The target is the DNA-binding transcriptional regulator BolA from Escherichia coli.

Target sequence: MMIRERIEEKLRAAFQPVFLEVVDESYRHNVPAGSESHFKVVLVSDRFTGERFLNRHRMIYSTLAEELSTTVHALALHTYTIKEWEGLQDTVFASPPCRGAGSIA

Starting minibinder sequence: QNANVTMEFFEKDGYEMVYVEADSIDAAFRALDEEGIDASDGSVLIRKDDGRYALIIRRREQQ

Folding the sequences together gives this model.
Amino acid sequence: MMIRERIEEKLRAAFQPVFLEVVDESYRHNVPAGSESHFKVVLVSDRFTGERFLNRHRMIYSTLAEELSTTVHALALHTYTIKEWEGLQDTVFASPPCRGAGSIA
Amino acid sequence: QNANVTMEFFEKDGYEMVYVEADSIDAAFRALDEEGIDASDGSVLIRKDDGRYALIIRRREQQ
Repeated sequence: MMIRERIEEKLRAAFQPVFLEVVDESYRHNVPAGSESHFKVVLVSDRFTGERFLNRHRMIYSTLAEELSTTVHALALHTYTIKEWEGLQDTVFASPPCRGAGSIA
Repeated sequence: QNANVTMEFFEKDGYEMVYVEADSIDAAFRALDEEGIDASDGSVLIRKDDGRYALIIRRREQQ
């Protein structure tokens, strides 16, 4: 099983997201091809309602502790409630992205 | 454990950033809580070659 797929399965089980994107970004770094060591996660879940950003990220990193101790060297996170995600859709999407996705800050 | 935690502040693209290095993920987050640092969206966790962790967050702009 690919590391990306394992991350997806664990995050779906833990957070029941309405949207989940797990991107292998290893190609952006000086690592061998096929390394699967650098990931970005965008996770939209109502499990985050009422939670400060630090705690949302802590919950995700805790869920993936095994992967972070062995194969994954870097993990970037973006988290949203459904309400936050809907507000972002109103302001972010002006044209289809063809490359470099995840310019959401 | 306060002895093995380092915390540095730097600026990137107009944002105040916090870099925390610690022996464990939990220790990094505890250090941020103890300093009363609140974050905006976005974080990066890096596992270093020495087995320590670096956590990079963007500090929330409310002081």

All structures and binding outcomes described here are computational predictions, and none has been measured.

With Asp33→Trp + Arg47→Tyr, predicted binding stays put. In the starting design, the first parent sequence, Asp33 on helix 1 forms a salt bridge with target Arg58, and Arg47 on strand 3 hydrogen-bonds to the target backbone at Leu68, Thr70 and His73. The mutant trades these polar links for packing, Trp33 against target Arg52 and Leu54 and Tyr47 against target Ala74, and settles into a shifted pose. The gains may offset the losses, and neither edit is kept.

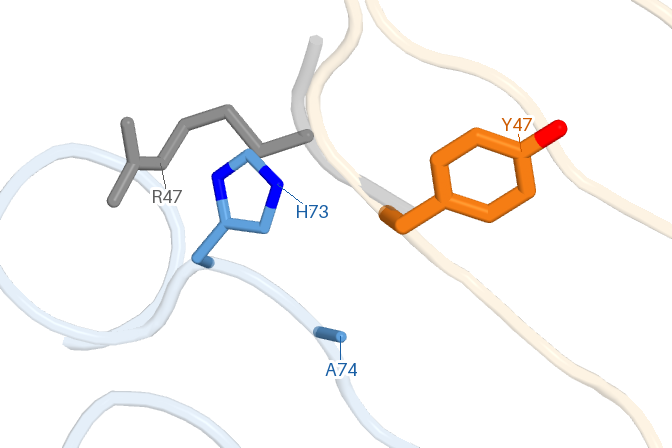
Binder edit Arg47→Tyr near target His73 and Ala74, with the old binder laid onto the new pose, the old side chain in gray, the new one in orange and target residues in blue. These views use one predicted model apiece and draw its polar contacts as dashes; a bond that most other predictions lack is treated as absent in the text.

Computationally, the binder carrying Asp26→Ile + Asp41→Leu + Arg58→Ile binds unfavorably compared with the parent sequence. On helix 1, Ile26 cannot reproduce the aspartate's salt bridge to target Arg58. On strand 3, Asp41 lies against target Phe53 and hydrogen-bonds to target His78 and the Thr79 backbone, whereas Leu41 only grazes the two rings. The binder's own residue 58, on strand 4, has no lasting target contact in either form, so losing the aspartates is the likelier cost. The edits are dropped.

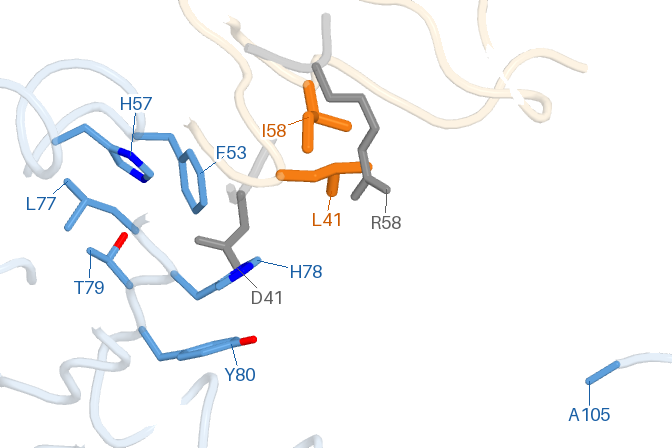
Binder edits Asp41→Leu + Arg58→Ile, with target residues including Phe53, His78 and Thr79.

Under Ser43→Trp + Val44→Tyr + Arg58→Trp, modelled binding to the target is far worse. Ser43, on strand 3, hydrogen-bonds to target His57 and Tyr61. Trp43 keeps the backbone pairing with target Leu77 but replaces those side-chain bonds with packing against target Phe53, Leu54 and His57. Binder Tyr44 spreads over target Ala74 to Ala76, and binder Trp58 reaches target Pro97. Meanwhile binder Leu32 and Ala39 leave target Leu54, and binder Asp33 loses its salt bridge, suggesting that the added bulk disturbs the surrounding fit. The parent sequence stands.

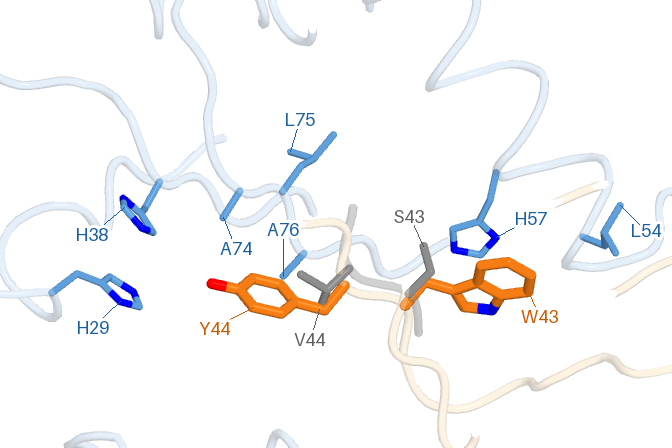
Binder edits Ser43→Trp + Val44→Tyr, with target residues including Leu54, His57 and Ala76.

Predicted engagement of the target by the Arg30→Asp + Ser40→Gly + Gly42→Thr mutant intensifies. On helix 1, Arg30 only brushes the like-charged target Arg58, while Asp30 forms a salt bridge with it. In the loop before strand 3, Gly40 exchanges the serine's faint contact with target Phe53 for a backbone hydrogen bond to target His57. On the strand itself, Thr42 supplies a side chain that rests on target His78. Each change is chemically plausible as a contributor, but none is isolated. This mutant becomes the parent sequence.

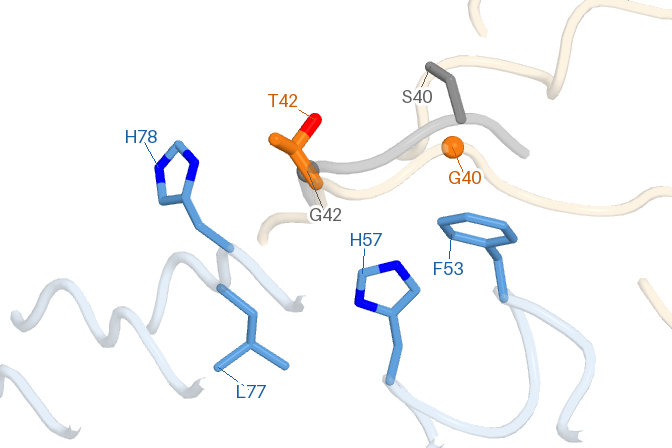
Binder edits Ser40→Gly + Gly42→Thr, with target Phe53, His57, Leu77 and His78.

As long as Ser43→Gly + Val44→His is included, the binder is expected to underperform the parent sequence by a wide margin. Gly43 retains backbone bonds to target Tyr61 and Leu77 but has no hydroxyl to offer target His57 and Tyr61. His44 covers target Ala76, as the valine does, and adds a backbone bond to target Tyr61. The missing hydroxyl is a likely cause, although glycine's flexibility or the loss of a strand-favoring valine could also weaken strand 3. Neither edit is carried forward.

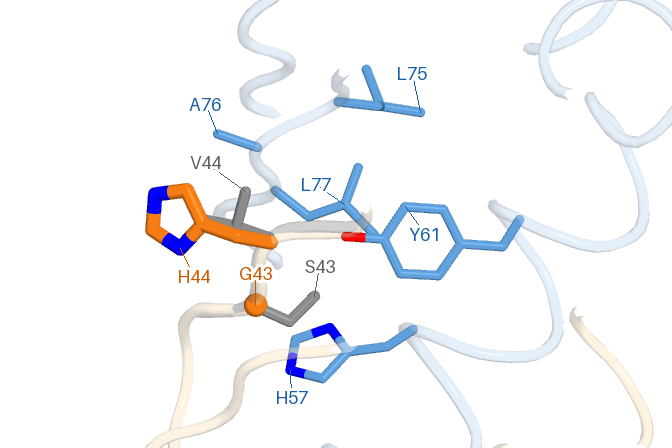
Binder edits Ser43→Gly + Val44→His, with target His57, Tyr61 and Leu75 to Leu77.

As for Asp41→Arg, the binder ends up binding slightly better in the prediction. Like the aspartate, Arg41 lies against target Phe53 and Tyr80 and pairs its backbone with target Thr79. Its longer side chain also hydrogen-bonds to that threonine's backbone and reaches target Glu84 to form a salt bridge. It comes close to the positive target Arg56 as well, which may limit the gain. The edit joins the parent sequence.

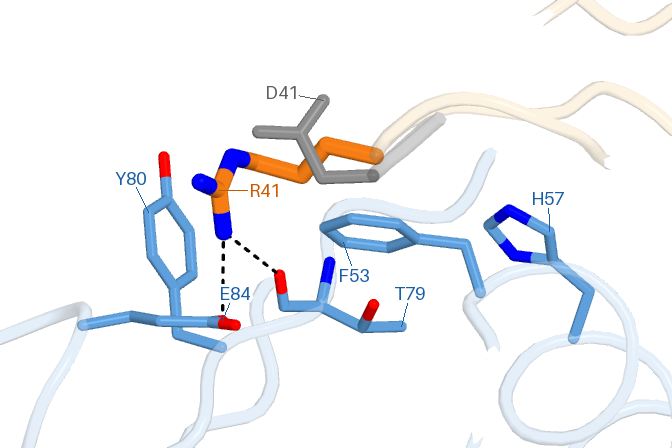
Binder edit Asp41→Arg, with target Phe53, His57, Thr79, Tyr80 and Glu84.

With Ala3→Pro + Asp38→Glu + Arg41→Gln, computed binding goes down. Binder residue 3 sits in a loop and holds no contact with the target before or after. In the loop preceding strand 3, Asp38 meets target Arg52 and hydrogen-bonds to the backbone of target Leu54, but the longer Glu38 merely skims that arginine. Gln41 reduces the salt bridge with target Glu84 to a hydrogen bond. Either weakening could account for the decline, and the mutant is set aside.

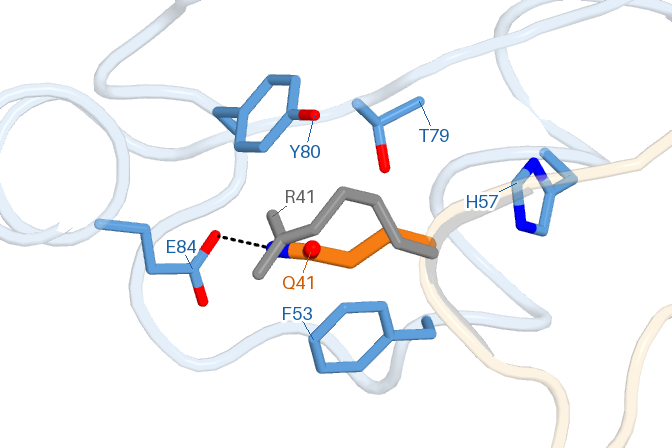
Binder edit Arg41→Gln, with target Phe53, His57, Thr79, Tyr80 and Glu84.

Computationally, the binder carrying Gly40→Ser binds comparably to the parent sequence. This edit restores the starting loop residue, and the hydrogen bond to target His57 survives, being made by the backbone. The result suggests that the earlier gain owes more to binder Asp30, Thr42 or both than to the glycine. The parent sequence keeps Gly40.

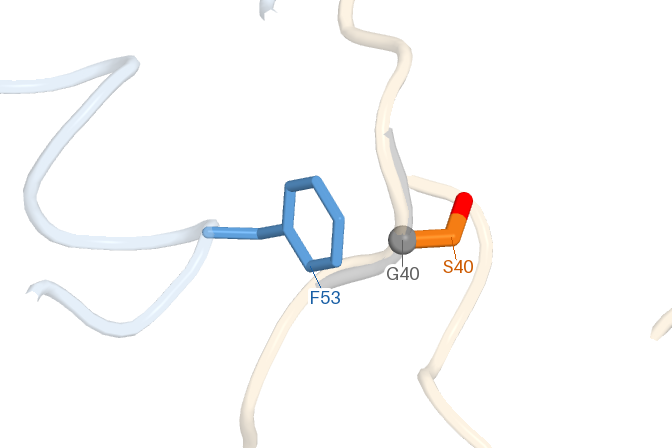
Binder edit Gly40→Ser, with target Phe53.

Under Asp33→Glu, predicted binding to the target is essentially unaffected. The longer acid on helix 1 moves its salt bridge from target Arg58 to target Arg52 and leans on target Leu54. Binder Asp38 simultaneously loses its contacts with those last two residues, and binder Arg41 loses its backbone pairing with target Thr79. Contacts appear to be redistributed without net benefit, and Asp33 stays.

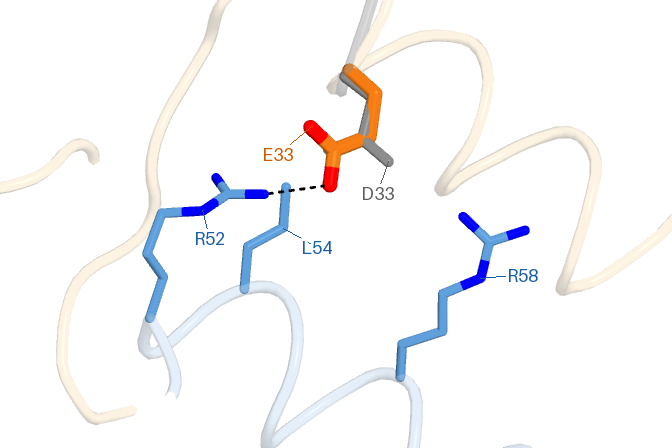
Binder edit Asp33→Glu, with target Arg52, Leu54 and Arg58.

Modelled engagement of the target by the Gly40→Asn + Arg41→Ile + Thr42→Leu mutant wanes. Asn40 makes only glancing contact with target Phe53, and the backbone bond to target His57 passes to binder residue 41. Ile41 sits against target Phe53, His78 and Tyr80 but cannot pair with target Glu84, while Leu42 covers target His78 as the threonine does. Farther away, binder Tyr53 lets go of target Leu68. The added hydrophobic surface apparently fails to repay these losses, and the parent sequence is unchanged.

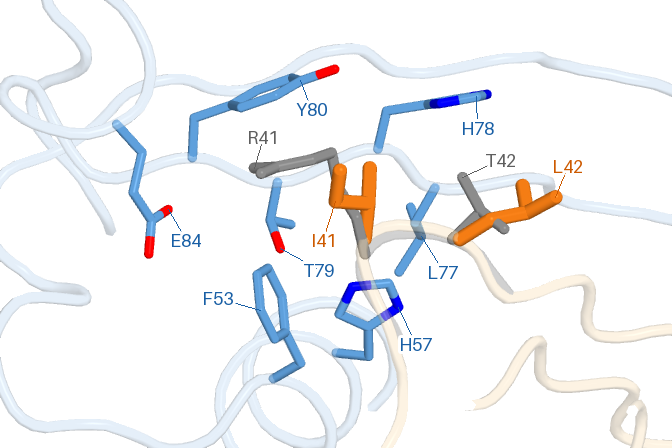
Binder edits Arg41→Ile + Thr42→Leu, with target residues including Phe53, His78, Tyr80 and Glu84.

As long as Val44→Leu is the only edit, the binder is expected to track the parent sequence closely. Both side chains rest on target Ala76 from strand 3, and the larger one finds no additional partner. Binder Arg41 loses its salt bridge to target Glu84 but also its proximity to target Arg56, changes that may roughly cancel. Val44 is retained.

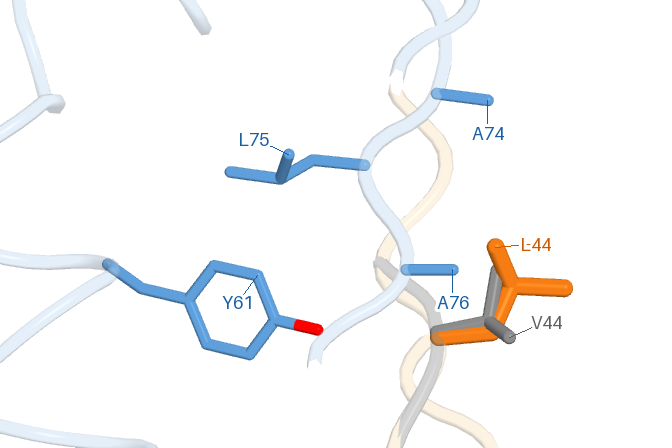
Binder edit Val44→Leu, with target Tyr61 and Ala74 to Ala76.

As for Phe29→Tyr + Thr42→Tyr + Tyr53→Trp, the binder ends up with far worse predicted binding. Phe29, on helix 1, nestles among target Leu54, His57, Arg58 and Tyr61, and Tyr29 keeps these neighbors while adding a hydrogen bond to the histidine. Tyr42 stays on target His78 and extends to target Ile104 and the Arg99 backbone. On strand 4, Trp53 still touches target Leu68 but no longer bonds to its backbone. Binder Ile25 also leaves that leucine, and binder Asp38 loses its hold on target Arg52 and Leu54. The larger side chains may strain the fit, though the contacts do not clearly explain so large a drop. The edits are discarded.

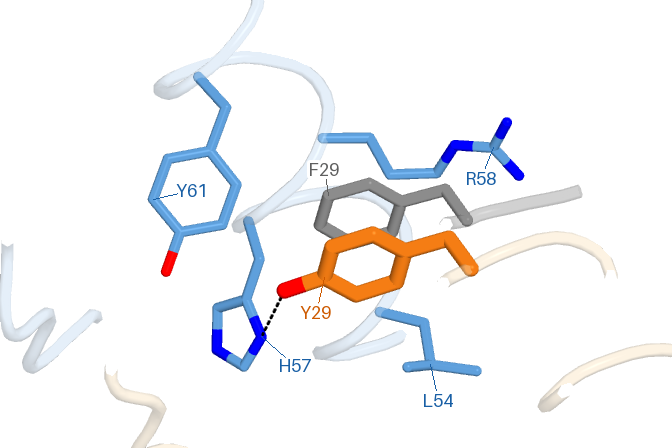
Binder edit Phe29→Tyr, with target Leu54, His57, Arg58 and Tyr61.

With Ser43→Leu + Leu45→Phe, predicted binding goes down sharply. Strand 3 stays paired with target Leu75 and Leu77, but Leu43 offers only nonpolar contact where the serine hydrogen-bonds to target His57 and Tyr61. Phe45 touches target Leu68 and Leu75 while giving up the leucine's packing and backbone bond to target Tyr61. Binder Asp26 also loses its salt bridge to target Arg58. Strand pairing alone thus seems insufficient without the polar bonds beside it. The parent sequence stands.

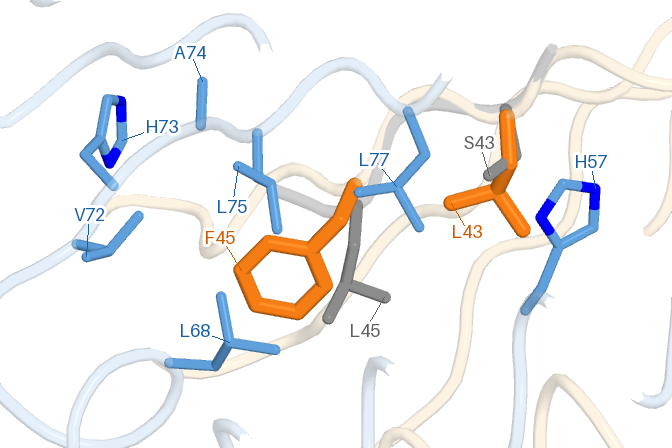
Binder edits Ser43→Leu + Leu45→Phe, with target residues including His57, Leu68, Leu75 and Leu77.

Computationally, the binder carrying Ile37→Phe + Gly40→Trp + Arg41→Phe binds unfavorably compared with the parent sequence. In the loop, Phe37 swaps a marginal contact with target Leu54 for a backbone bond to target Arg52, and Trp40 lies on target Phe53 without the glycine's bond to target His57. Phe41 contacts target Phe53, Leu54 and His57 but abandons target Thr79 and Glu84. Binder Asp33 and Asp38 lose polar links too, so the aromatic rings may displace more than they contribute. None of the edits is kept.

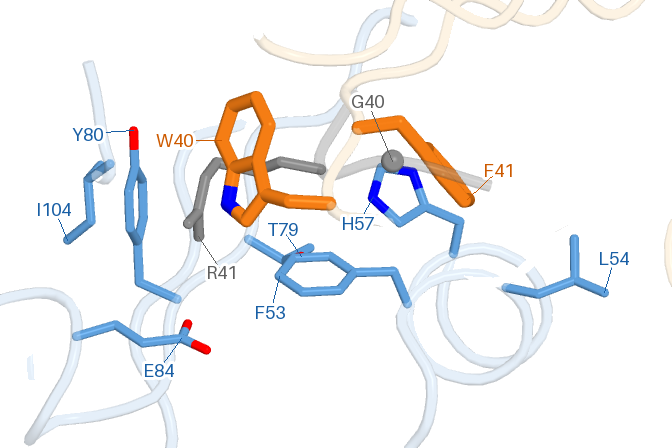
Binder edits Gly40→Trp + Arg41→Phe, with target residues including Phe53, Leu54, His57 and Glu84.

Under Gly40→Val + Arg41→Asp, modelled binding to the target is better. In place of the glycine's backbone bond, Val40 fits its side chain against target Phe53, Leu54 and His57. Asp41 scarcely reaches target His57 and gives up the arginine's contacts, including both the attraction to target Glu84 and the close approach to target Arg56. Binder Asp38 gains a backbone pairing with target Leu54, and binder Leu55 meets target Tyr61. Because aspartate at 41 is slightly less favorable than arginine in the earlier single mutant, the compact, hydrophobic valine is the likelier source of the gain, although it is not tested alone. Both edits enter the parent sequence.

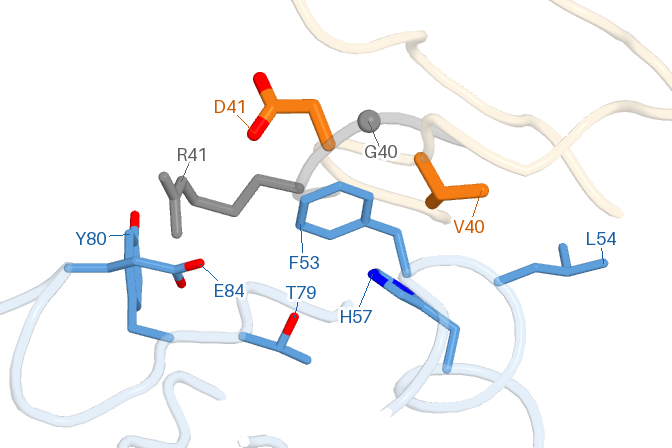
Binder edits Gly40→Val + Arg41→Asp, with target residues including Phe53, Leu54, His57 and Glu84.

Predicted engagement of the target by the Asp33→Glu + Asp41→Arg mutant persists largely unchanged. Asp33 now pairs with target Arg52, and Glu33 bridges to both target Arg52 and Arg58 without evident benefit. Arg41, like the aspartate, only brushes target His57 and does not recover its salt bridge to target Glu84. With Val40 in place, binder position 41 appears to matter little. Neither edit is adopted.

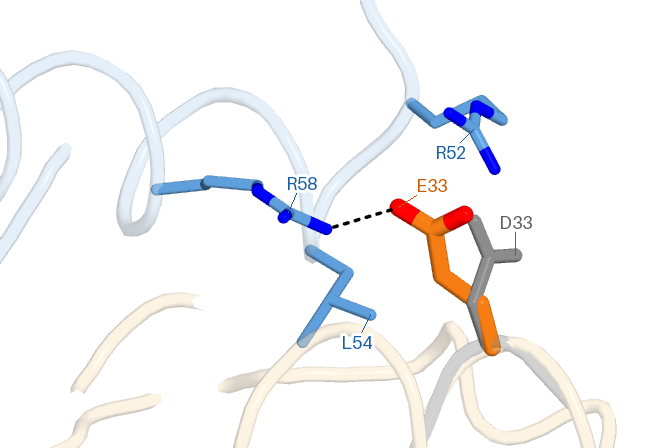
Binder edit Asp33→Glu, with target Arg52, Leu54 and Arg58.

With Glu61→Arg included, the binder is expected to track the parent sequence closely. This loop residue near the binder's C-terminus makes no persistent contact with the target in either form, which probably explains why reversing its charge has so little effect. The edit is not carried forward.

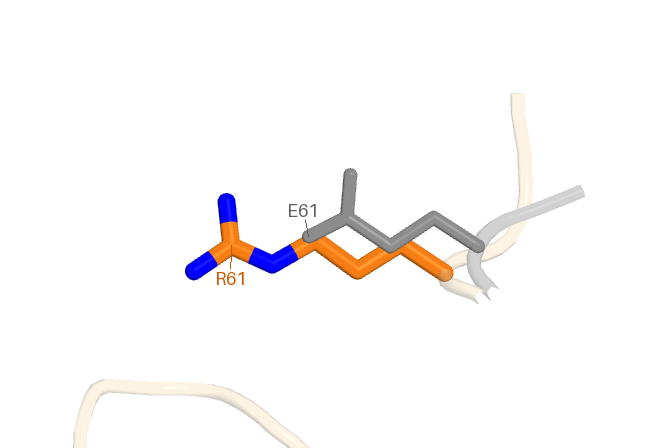
Binder edit Glu61→Arg, with no target residue near enough to be drawn.

The best design overall is the Gly40→Val + Arg41→Asp mutant, which differs from the start by Arg30→Asp + Ser40→Val + Gly42→Thr. It is predicted to bind far better than the starting design, and its interface is modelled with confidence.

Final sequence: QNANVTMEFFEKDGYEMVYVEADSIDAAFDALDEEGIDAVDTSVLIRKDDGRYALIIRRREQQ

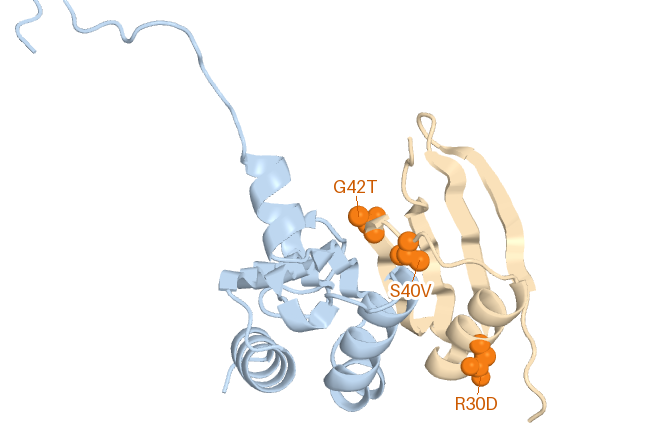
The whole final complex, with the target in pale blue, the binder in pale orange and the side chains that differ from the start as orange spheres.

The predictions favor a binder whose strand 3 pairs with the backbone of target Leu77, Leu75 and His73 through binder positions 43, 45 and 47. Along this strand they favor a small hydroxyl side chain at 43 for target His57 and Tyr61, leucine at 45 for target Tyr61 and Leu68, valine or leucine at 44 over target Ala76, and threonine at 42 against target His78. On helix 1, hydrophobic Ile25, Phe29 and Leu32 cover target Leu68, Tyr61 and Leu54, while acids at 26, 30 and 33 complement target Arg58 and Arg52. In the connecting loop, the preferred arrangement has Asp38 engaging target Arg52 and the Leu54 backbone, and a compact valine at 40 against target Phe53, Leu54 and His57.

The clearest thing to avoid is replacing binder Ser43: every mutant that does so is predicted to bind far worse, although each carries other edits as well. The predictions also disfavor combinations that crowd large aromatic residues into the loop and the adjoining part of strand 3, or that replace the aspartates at 26 and 41 with aliphatic residues. Lengthening the acid at 33 or reversing the charge at binder position 61 brings no predicted gain.